The target is a bacterial GyrI-like small molecule binding domain-containing protein.

Target sequence: MANNIYGVINKTIPQLRCAKARDIGSRYHNQAIIYLLEKWLPNSGEKLGDFPPIFHYVNVGTSVKPEQMITDVYLPLLDH

Starting nanobody, numbered sequentially along the chain: EVQLVESGGGLVQAGGSLRLSCVASGITLGGNVMAWYRQPPGNERDWVATIIGTYIGYADSVKGRFTVSRDNAKNTLYLQMNSLEPEDTATYYCWDESRGIWGQGTLVTVSS

Backbone model:
């Protein structure tokens, strides 16, 4: 049996209500999350929840050009 | 090579303050999604704060006591910790979200 060299643990992630946006382009420029924070959130009537923004890197690998990178960003919101 | 190096940890009495630094090398910090996390002894790593451009979000447990700032000229991210409590005792880590890089951590011990 392989040793636990990566420190694998069981962890429960809470159920989160989020604003979601898809960023197409280099993940080093973060355009979608900035849009959510600067444009969407102030006009939404929402407030941020007690959880960090979540980044889902949909396509990865050395063959993915920066302009083809897809990152789904989730901005956790405060429950009512 | 991209590296994040935290410093400024130490022993402090409850009610005291510390300022942590995270110096980046091999990258320019501007525009990055950066975060502070902490790992209490014997526990998992917990989120403290995230900075995205000019926006800063804090965990409820530290709001009003901790402040994140960034000095782009020094390529440094800061965590100002005030009104420290024993439960703030942890190793504090800097995180670069876009590159998936952790610093090596700096230990903060808050004594009662």
């Amino acid at each position: 049996m392989a040793n636990n060299i990566y420190g694998v643990i069981n962890k429960t992630i809470p159920q989160l209500r989020c604003a979601k946006a898809r960023d197409i382009g280099s993940r080093y420029h973060n355009q979608a999350i900035i849009y959510l924070l600067e444009k969407w959130l102030p006009n939404s009537g929402e407030k941020l929840g007690d959880f960090p923004p979540i980044f889902h890197y949909v396509n990865v690998g050395t063959s993915v050009k920066p302009e083809q990178m897809i990152t789904d960003v989730y901005l956790p919101l405060l429950d009512h | 090579e991209v590296q994040l190096v935290e410093s400024g940890g130490g022993l402090v009495q409850a009610g005291g303050s510390l300022r942590l630094s995270c110096v980046a090398s091999g990258i320019t910090l501007g525009g990055n999604v950066m975060a502070w996390y902490r790992q209490p002894p014997g526990n998992e790593r917990d989120w403290v704060a995230t900075i995205i451009g000019t926006y800063i979000g804090y965990a409820d447990s530290v709001k009003g006591r901790f402040t994140v700032s960034r000095d782009n000229a020094k390529n440094t991210l800061y965590l100002q910790m005030n009104s420290l409590e024993p439960e703030d005792t942890a190793t504090y880590y800097c995180w670069d979200e876009s590159r998936g890089i952790w610093g090596q951590g700096t230990l903060v011990t808050v004594s009662s």

All structures and binding changes here come from a computational model's assessment of predicted interfaces, and none is measured.

## Trial 1: Y55Q and E97D

The binder's Tyr55, in CDR2, rests on target Leu37 and Leu48. Its Glu97, in CDR3, packs against target Phe55 and hydrogen-bonds to target Tyr57. Would Y55Q with E97D bind better or worse than the starting design, our first incumbent?

Far worse, by prediction, and the model cannot place the variant reliably. Losing an aromatic ring or shortening a hydrogen-bonding side chain could each be responsible.

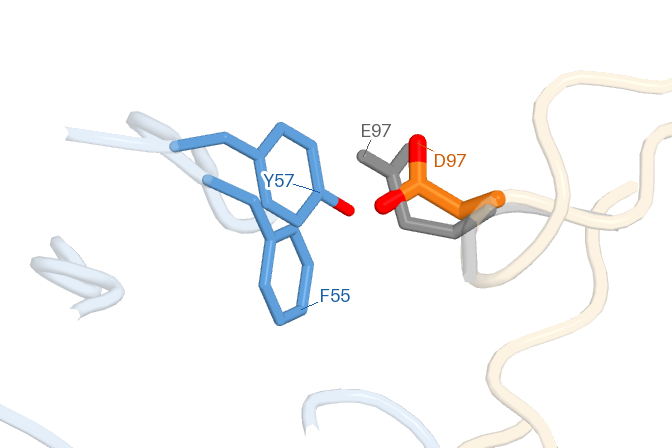
E97D laid onto the earlier pose near target Phe55 and Tyr57, with the old side chain gray, the new one orange and target residues blue. The close-ups each come from a single predicted structure, whose polar contacts are dashed; the text counts only contacts that most of the models share.

## Trial 2: S98N

Ser98, in the binder's CDR3, hydrogen-bonds to target Arg27 and touches Tyr28. Is the S98N variant a stronger binder?

Yes, it is predicted to be stronger, and it becomes the incumbent. Asn98 keeps the Tyr28 contact and one bond to the Arg27 backbone, and adds a hydrogen bond to target Asn30. The longer amide probably bridges this polar loop better than a hydroxyl can.

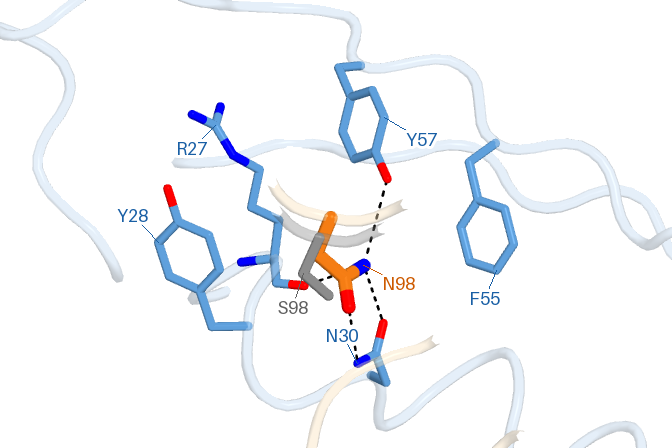
S98N with target Arg27, Tyr28, Asn30, Phe55 and Tyr57.

## Trial 3: E97F

The binder's Glu97 bonds to target Tyr57 through both backbone and side chain, and leans on target Phe55. Does E97F sacrifice binding strength?

Yes, the predicted loss is large, and no convincing pose emerges. Despite the aromatic neighbors, a rigid ring with no hydrogen-bonding group seems a poor substitute for a slender, polar-tipped side chain.

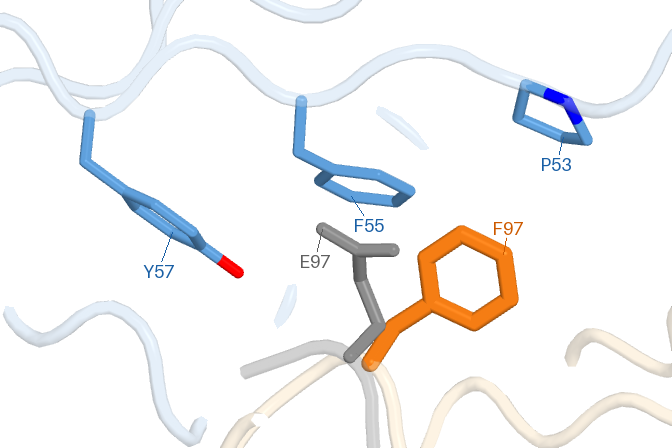
E97F with target Pro53, Phe55 and Tyr57.

## Trial 4: V33I and G57L

The binder's Val33, in CDR1, touches target Phe55, while Gly57, in CDR2, makes no lasting contact. If V33I and G57L were made, would binding suffer?

No, predicted binding improves, and both mutations carry forward. Ile33 touches target Asn30 as well as Phe55, and Leu57 covers target Leu37 and Pro53. Other contacts shift, including a new salt bridge from binder Asp46 to target Lys11. Fuller hydrophobic packing is the likely benefit, though neither mutation can be credited alone.

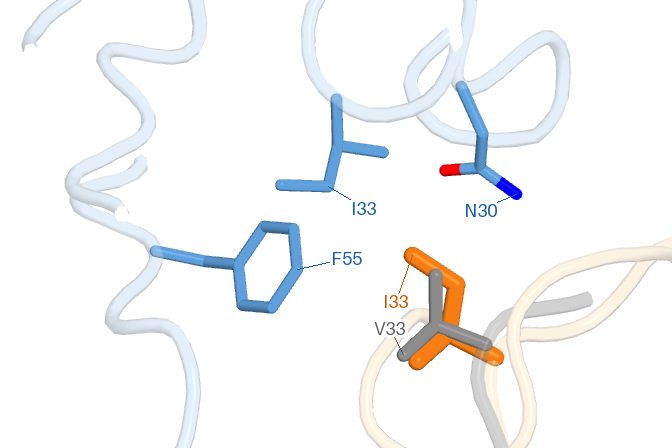
V33I with target Asn30, Ile33 and Phe55.

## Trial 5: G31R

Gly31, in the binder's CDR1, hydrogen-bonds through its backbone to target Asn30. How does G31R stack up against the incumbent?

Roughly level in the model, so the incumbent stays. Arg31 makes the same backbone bond, and its side chain finds no steady partner. Elsewhere, binder Glu44 takes over the salt bridge to target Lys11.

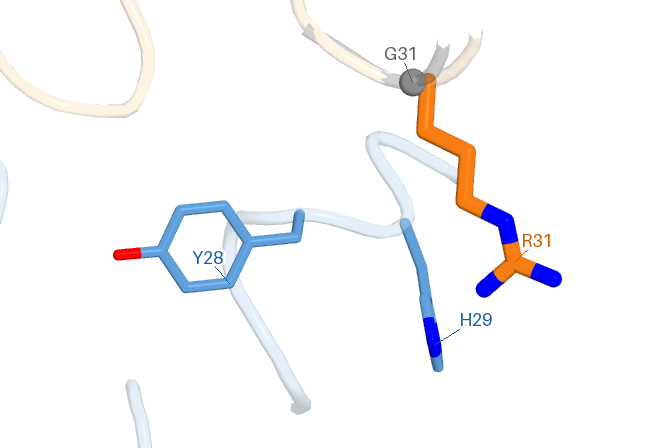
G31R with target Tyr28 and His29.

## Trial 6: I33F and R99A

The binder's Ile33 sits against target Asn30 and Phe55, and Arg99, in CDR3, packs and hydrogen-bonds with target Tyr28. True or false: I33F with R99A would cost some binding.

True, the model predicts weaker binding. Phe33 keeps only target Phe55, and Ala99 loses Tyr28. Binder residues 97 and 98 each lose a hydrogen bond too, suggesting that one or both mutations unsettle CDR3.

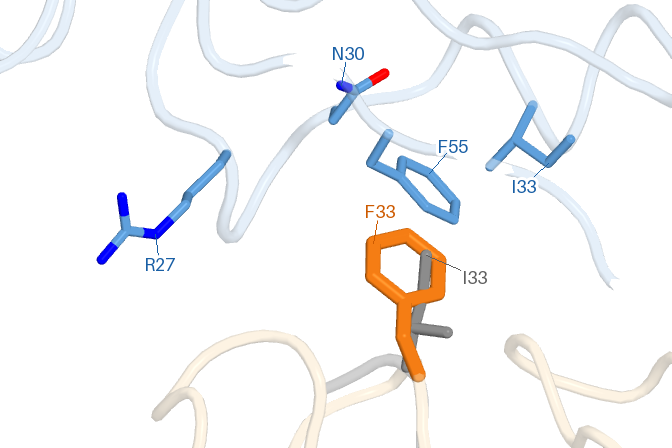
I33F with target Arg27, Asn30, Ile33 and Phe55.

## Trial 7: E97Q

The binder's Glu97 carries a negative charge into its contacts with target Phe55 and Tyr57. Would E97Q bind better or worse?

Neither; the prediction is about the same, and Glu97 stays. Gln97 reproduces every contact, so shape and hydrogen bonding appear to matter more than charge.

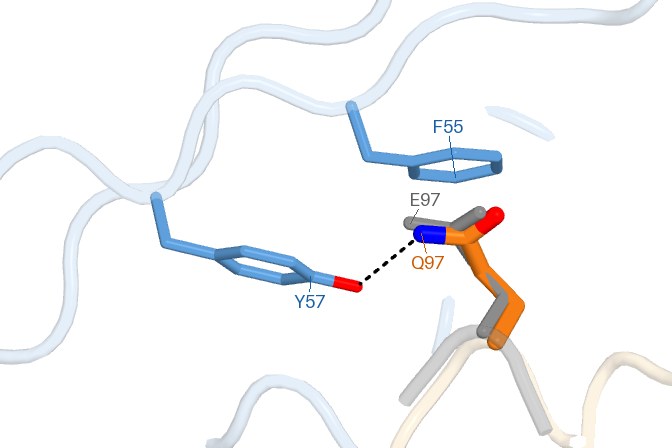
E97Q with target Phe55 and Tyr57.

## Trial 8: G31T

The binder's Gly31 has no side chain, only its backbone bond to target Asn30. Is G31T a stronger binder?

No, it is expected to bind about as well and is not kept. Threonine, like arginine, preserves that bond and adds nothing.

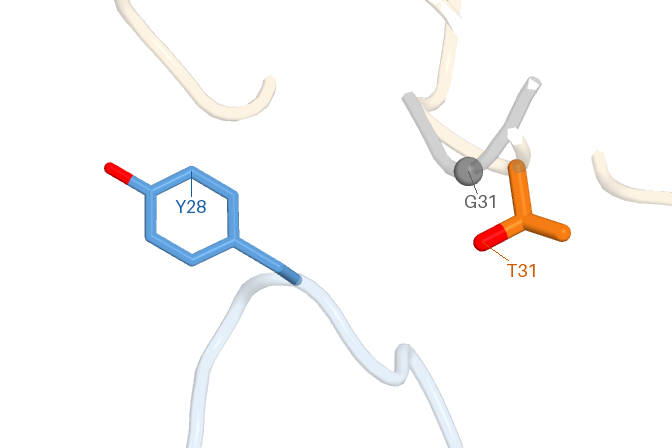
G31T with target Tyr28.

## Trial 9: G31Y and R99K

The binder's Gly31 and Arg99 hold the same target loop, at Asn30 and Tyr28 respectively. Does G31Y with R99K sacrifice strength?

No, predicted strength is preserved, and the incumbent stands. Lys99, also long and positive, mimics arginine's contacts. Tyr31 only grazes target Asn30, suggesting that the backbone bond is dispensable.

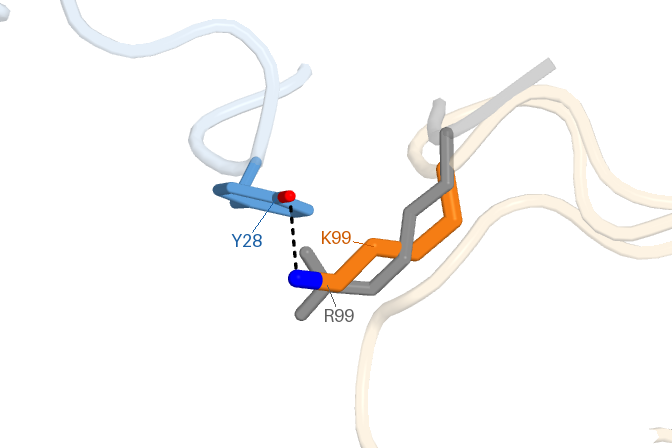
R99K with target Tyr28.

## Trial 10: I33Y

The binder's Ile33 makes packing contacts with target Asn30 and Phe55. If I33Y were made, would binding suffer?

No, it holds steady in the model, and Ile33 remains. Tyr33 packs on target Pro53 and Phe55 and hydrogen-bonds to the Pro53 backbone, while binder Ile52 shifts off target Leu37. Gains and losses may cancel. A ring evidently fits here, so bulk alone is unlikely to explain trial 6.

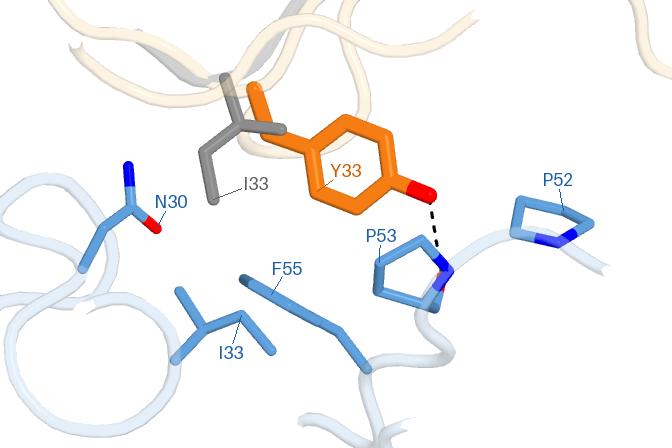
I33Y with target Asn30, Ile33, Pro52, Pro53 and Phe55.

## Trial 11: T50D, I52V and E97W

In the binder, Thr50 brushes target Pro52 and Pro53, Ile52 lies on the target helix at Ile33, Ile34 and Leu37, and Glu97 meets target Phe55 and Tyr57. How does T50D with I52V and E97W compare with the incumbent?

Far behind in the prediction, with no dependable pose. Trp97 is a suspect, given the result for phenylalanine there, but a charge beside the target's prolines could also hurt.

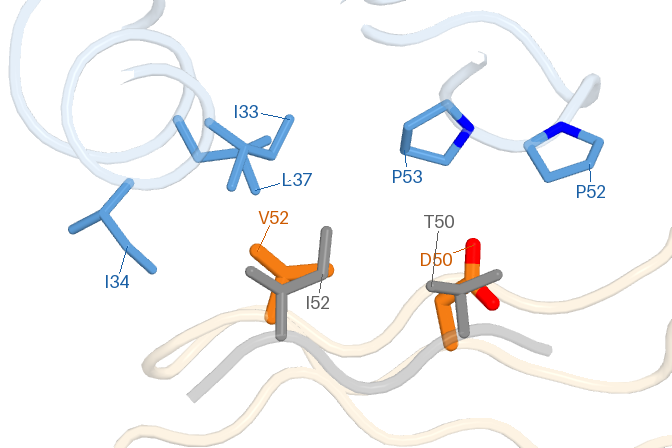
I52V and T50D with target Ile33, Ile34, Leu37, Pro52 and Pro53.

## Trial 12: I33H, Y55N and L57K

The binder's Ile33 touches target Asn30 and Phe55, its Tyr55 covers target Ile34, Leu37 and Glu38, and its Leu57 covers target Leu37 and Pro53. True or false: I33H, Y55N and L57K together would cost binding.

True, predicted binding falls sharply and the placement becomes uncertain. Making three packing residues more polar at once probably mismatches this largely hydrophobic surface.

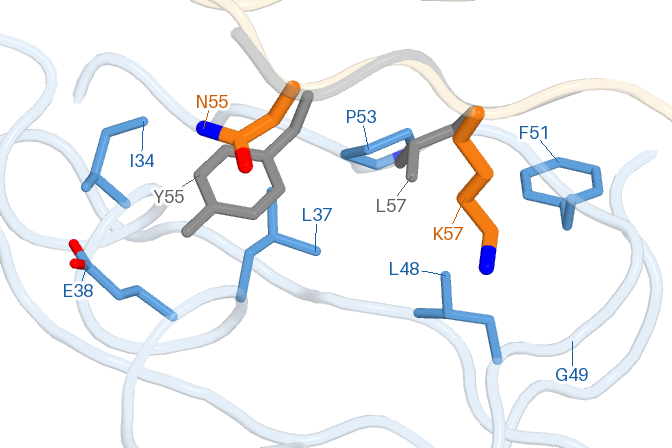
L57K and Y55N laid onto the earlier pose, with target Ile34, Leu37, Glu38, Leu48, Gly49, Phe51 and Pro53.

## Trial 13: I33Y, Y55K and R99N

The binder's Ile33 meets target Asn30 and Phe55, Tyr55 lies along the target helix, and Arg99 holds target Tyr28. Would I33Y with Y55K and R99N bind better or worse?

About the same, the model predicts, and none is adopted. Tyr33 again bonds to the target's Pro53 backbone, and Asn99 keeps both Tyr28 interactions. Lys55 packs on target Leu37 and Glu38, its long carbon chain perhaps standing in for the ring.

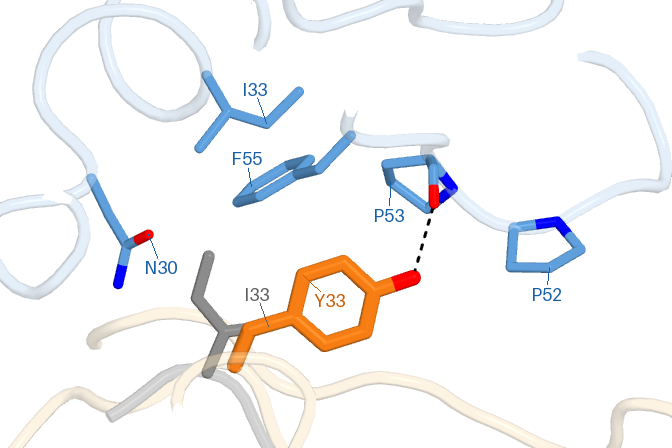
I33Y with target Asn30, Ile33, Pro52, Pro53 and Phe55.

## Trial 14: I52V and R99W

The binder's Ile52 touches target Ile33, Ile34 and Leu37, while Arg99 bonds to target Tyr28. Is the variant with I52V and R99W stronger?

No, computed binding is similar, leaving the incumbent in place. Val52 gives up only target Ile34, and Trp99 packs on Tyr28 without a hydrogen bond. Neither lost contact seems essential.

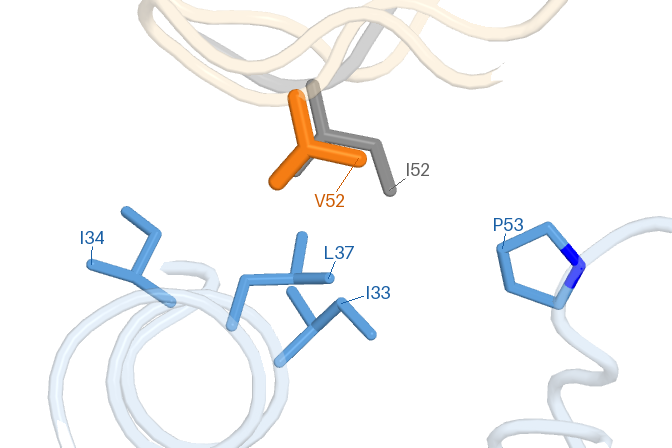
I52V with target Ile33, Ile34, Leu37 and Pro53.

## Trial 15: I33L, L57A and R99T

The binder's Ile33 packs on target Asn30 and Phe55, Leu57 on target Leu37 and Pro53, and Arg99 on target Tyr28. Do I33L, L57A and R99T sacrifice strength?

Yes, a great deal by prediction, and no trustworthy pose is found. Trimming Leu57 may contribute, but earlier designs docked with glycine there, so the size of the loss is unexplained.

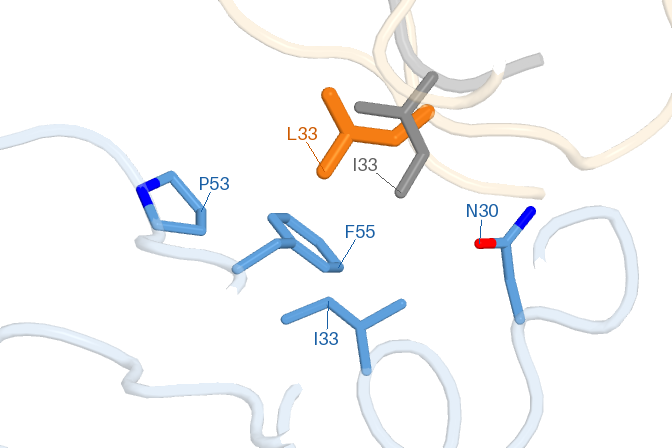
I33L with target Asn30, Ile33, Pro53 and Phe55.

## Trial 16: N32Y, A59S and R99Q

The binder's Asn32 skims target Tyr28, Ala59 skims target Asp50, and Arg99 bonds to Tyr28. Would binding suffer with N32Y, A59S and R99Q?

No, it is predicted to hold steady, and the incumbent continues. Tyr32 reaches target Ile34 and Ser59 remains peripheral, while Gln99 nearly leaves Tyr28 and binder Ile52 loses target Leu37. These changes may offset one another.

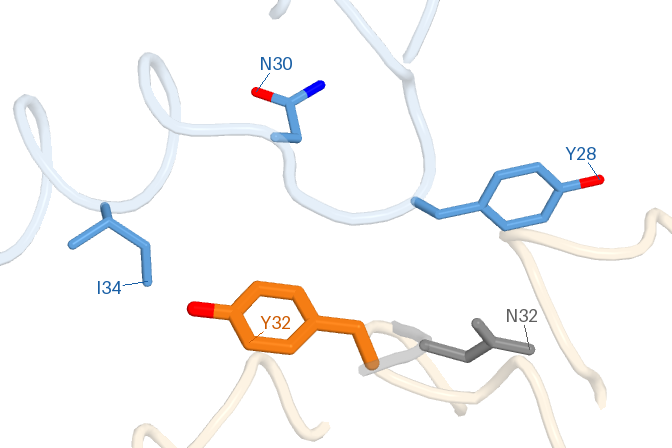
N32Y with target Tyr28, Asn30 and Ile34.

## Trial 17: N32H, G53S and Y55F

The binder's Asn32 hardly reaches target Tyr28, Gly53 has no stable contact, and Tyr55 spans target Ile34, Leu37 and Glu38. How does N32H with G53S and Y55F stack up?

Ahead in the prediction, so all three enter the incumbent. His32 packs on target Tyr28, Ser53 takes over the Ile34 contact, and binder Phe55 retains Leu37 and Glu38. Closer packing along the loop and helix plausibly helps, though no mutation is tested alone.

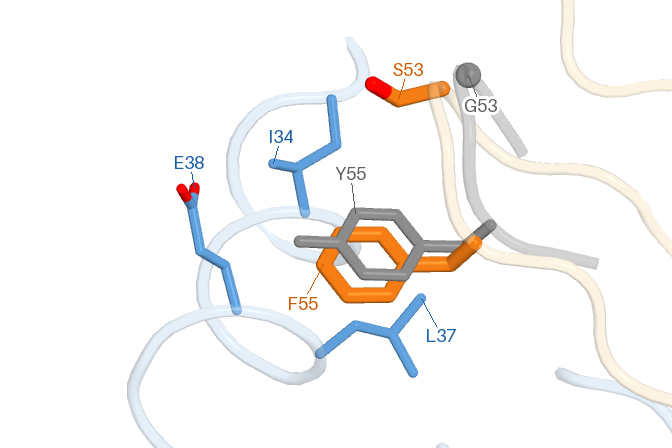
Y55F and G53S with target Ile34, Leu37 and Glu38.

## Trial 18: I52V

The binder's Ile52 now rests on target Ile33 and Leu37. True or false: I52V would cost some binding.

False; modelled binding is retained, with no gain to displace Ile52. Val52 keeps both contacts, and binder Thr50 settles against target Pro53. The extra carbon appears unnecessary.

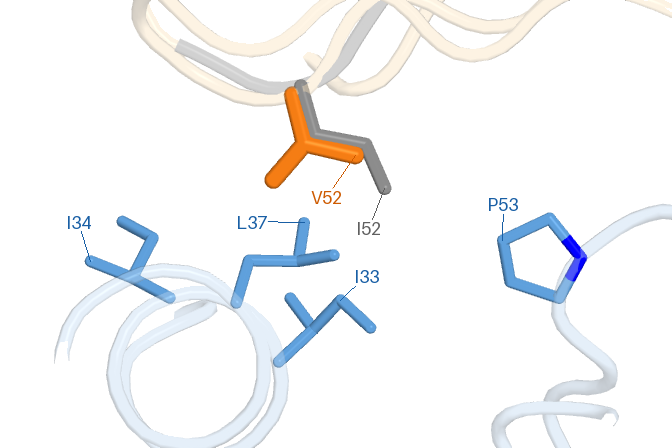
I52V with target Ile33, Ile34, Leu37 and Pro53.

## Trial 19: G31S and R99S

The binder's Gly31 bonds to target Asn30, and Arg99 to target Tyr28. Would G31S with R99S bind better or worse?

Neither, according to the model, and the incumbent stays. Both serines make only glancing contact with the loop, suggesting that neither position carries much of the interface.

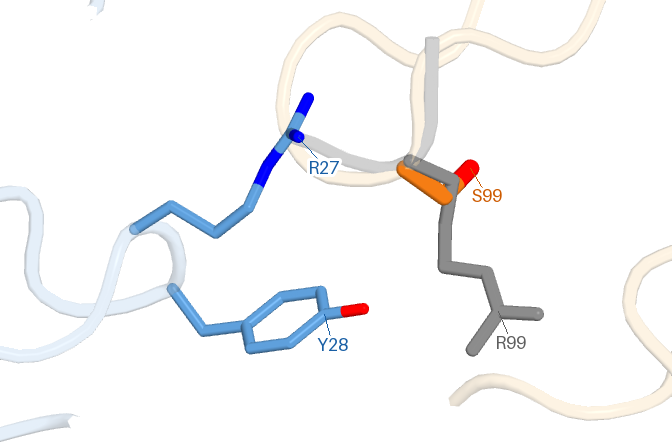
R99S with target Arg27 and Tyr28.

## What the predictions favor

The best design comes from trial 17 and carries N32H, V33I, G53S, Y55F, G57L and S98N. It has a confidently modelled interface and is predicted to bind far better than the start.

Final sequence: EVQLVESGGGLVQAGGSLRLSCVASGITLGGHIMAWYRQPPGNERDWVATIISTFILYADSVKGRFTVSRDNAKNTLYLQMNSLEPEDTATYYCWDENRGIWGQGTLVTVSS

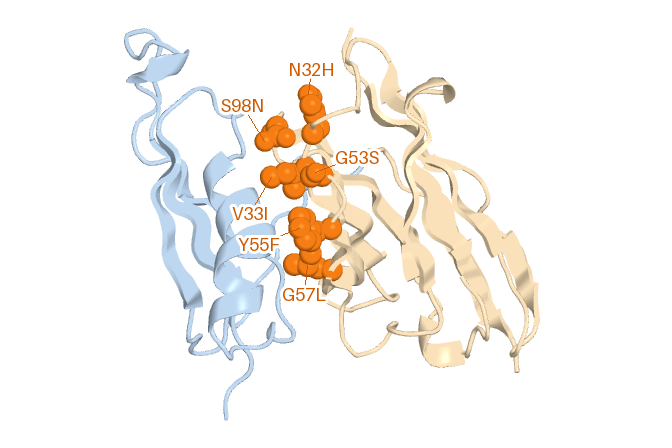
The final complex, with the target pale blue, the binder pale orange and side chains that differ from the start as orange spheres.

The predictions favor polar partners for the target's Arg27 to Asn30 loop and for its Tyr57: asparagine at binder position 98, and glutamate or glutamine at 97. They also favor hydrophobic cover for target Ile33, Leu37, Pro53 and Phe55, supplied by isoleucine or tyrosine at binder position 33, isoleucine or valine at 52, phenylalanine at 55 and leucine at 57. Binder His32 and Ser53 extend the packing, though their individual worth is unknown.

Binder positions 31 and 99 accept varied side chains without predicted gain. Framework residues Glu44, Trp47 and Asp60 also touch the target but are never varied. The clearest thing to avoid is a bulky aromatic at binder position 97. Combinations that shrink or add polarity to several packing residues are risky too, and every variant that replaces Leu57 is predicted to bind far worse, although always alongside other mutations.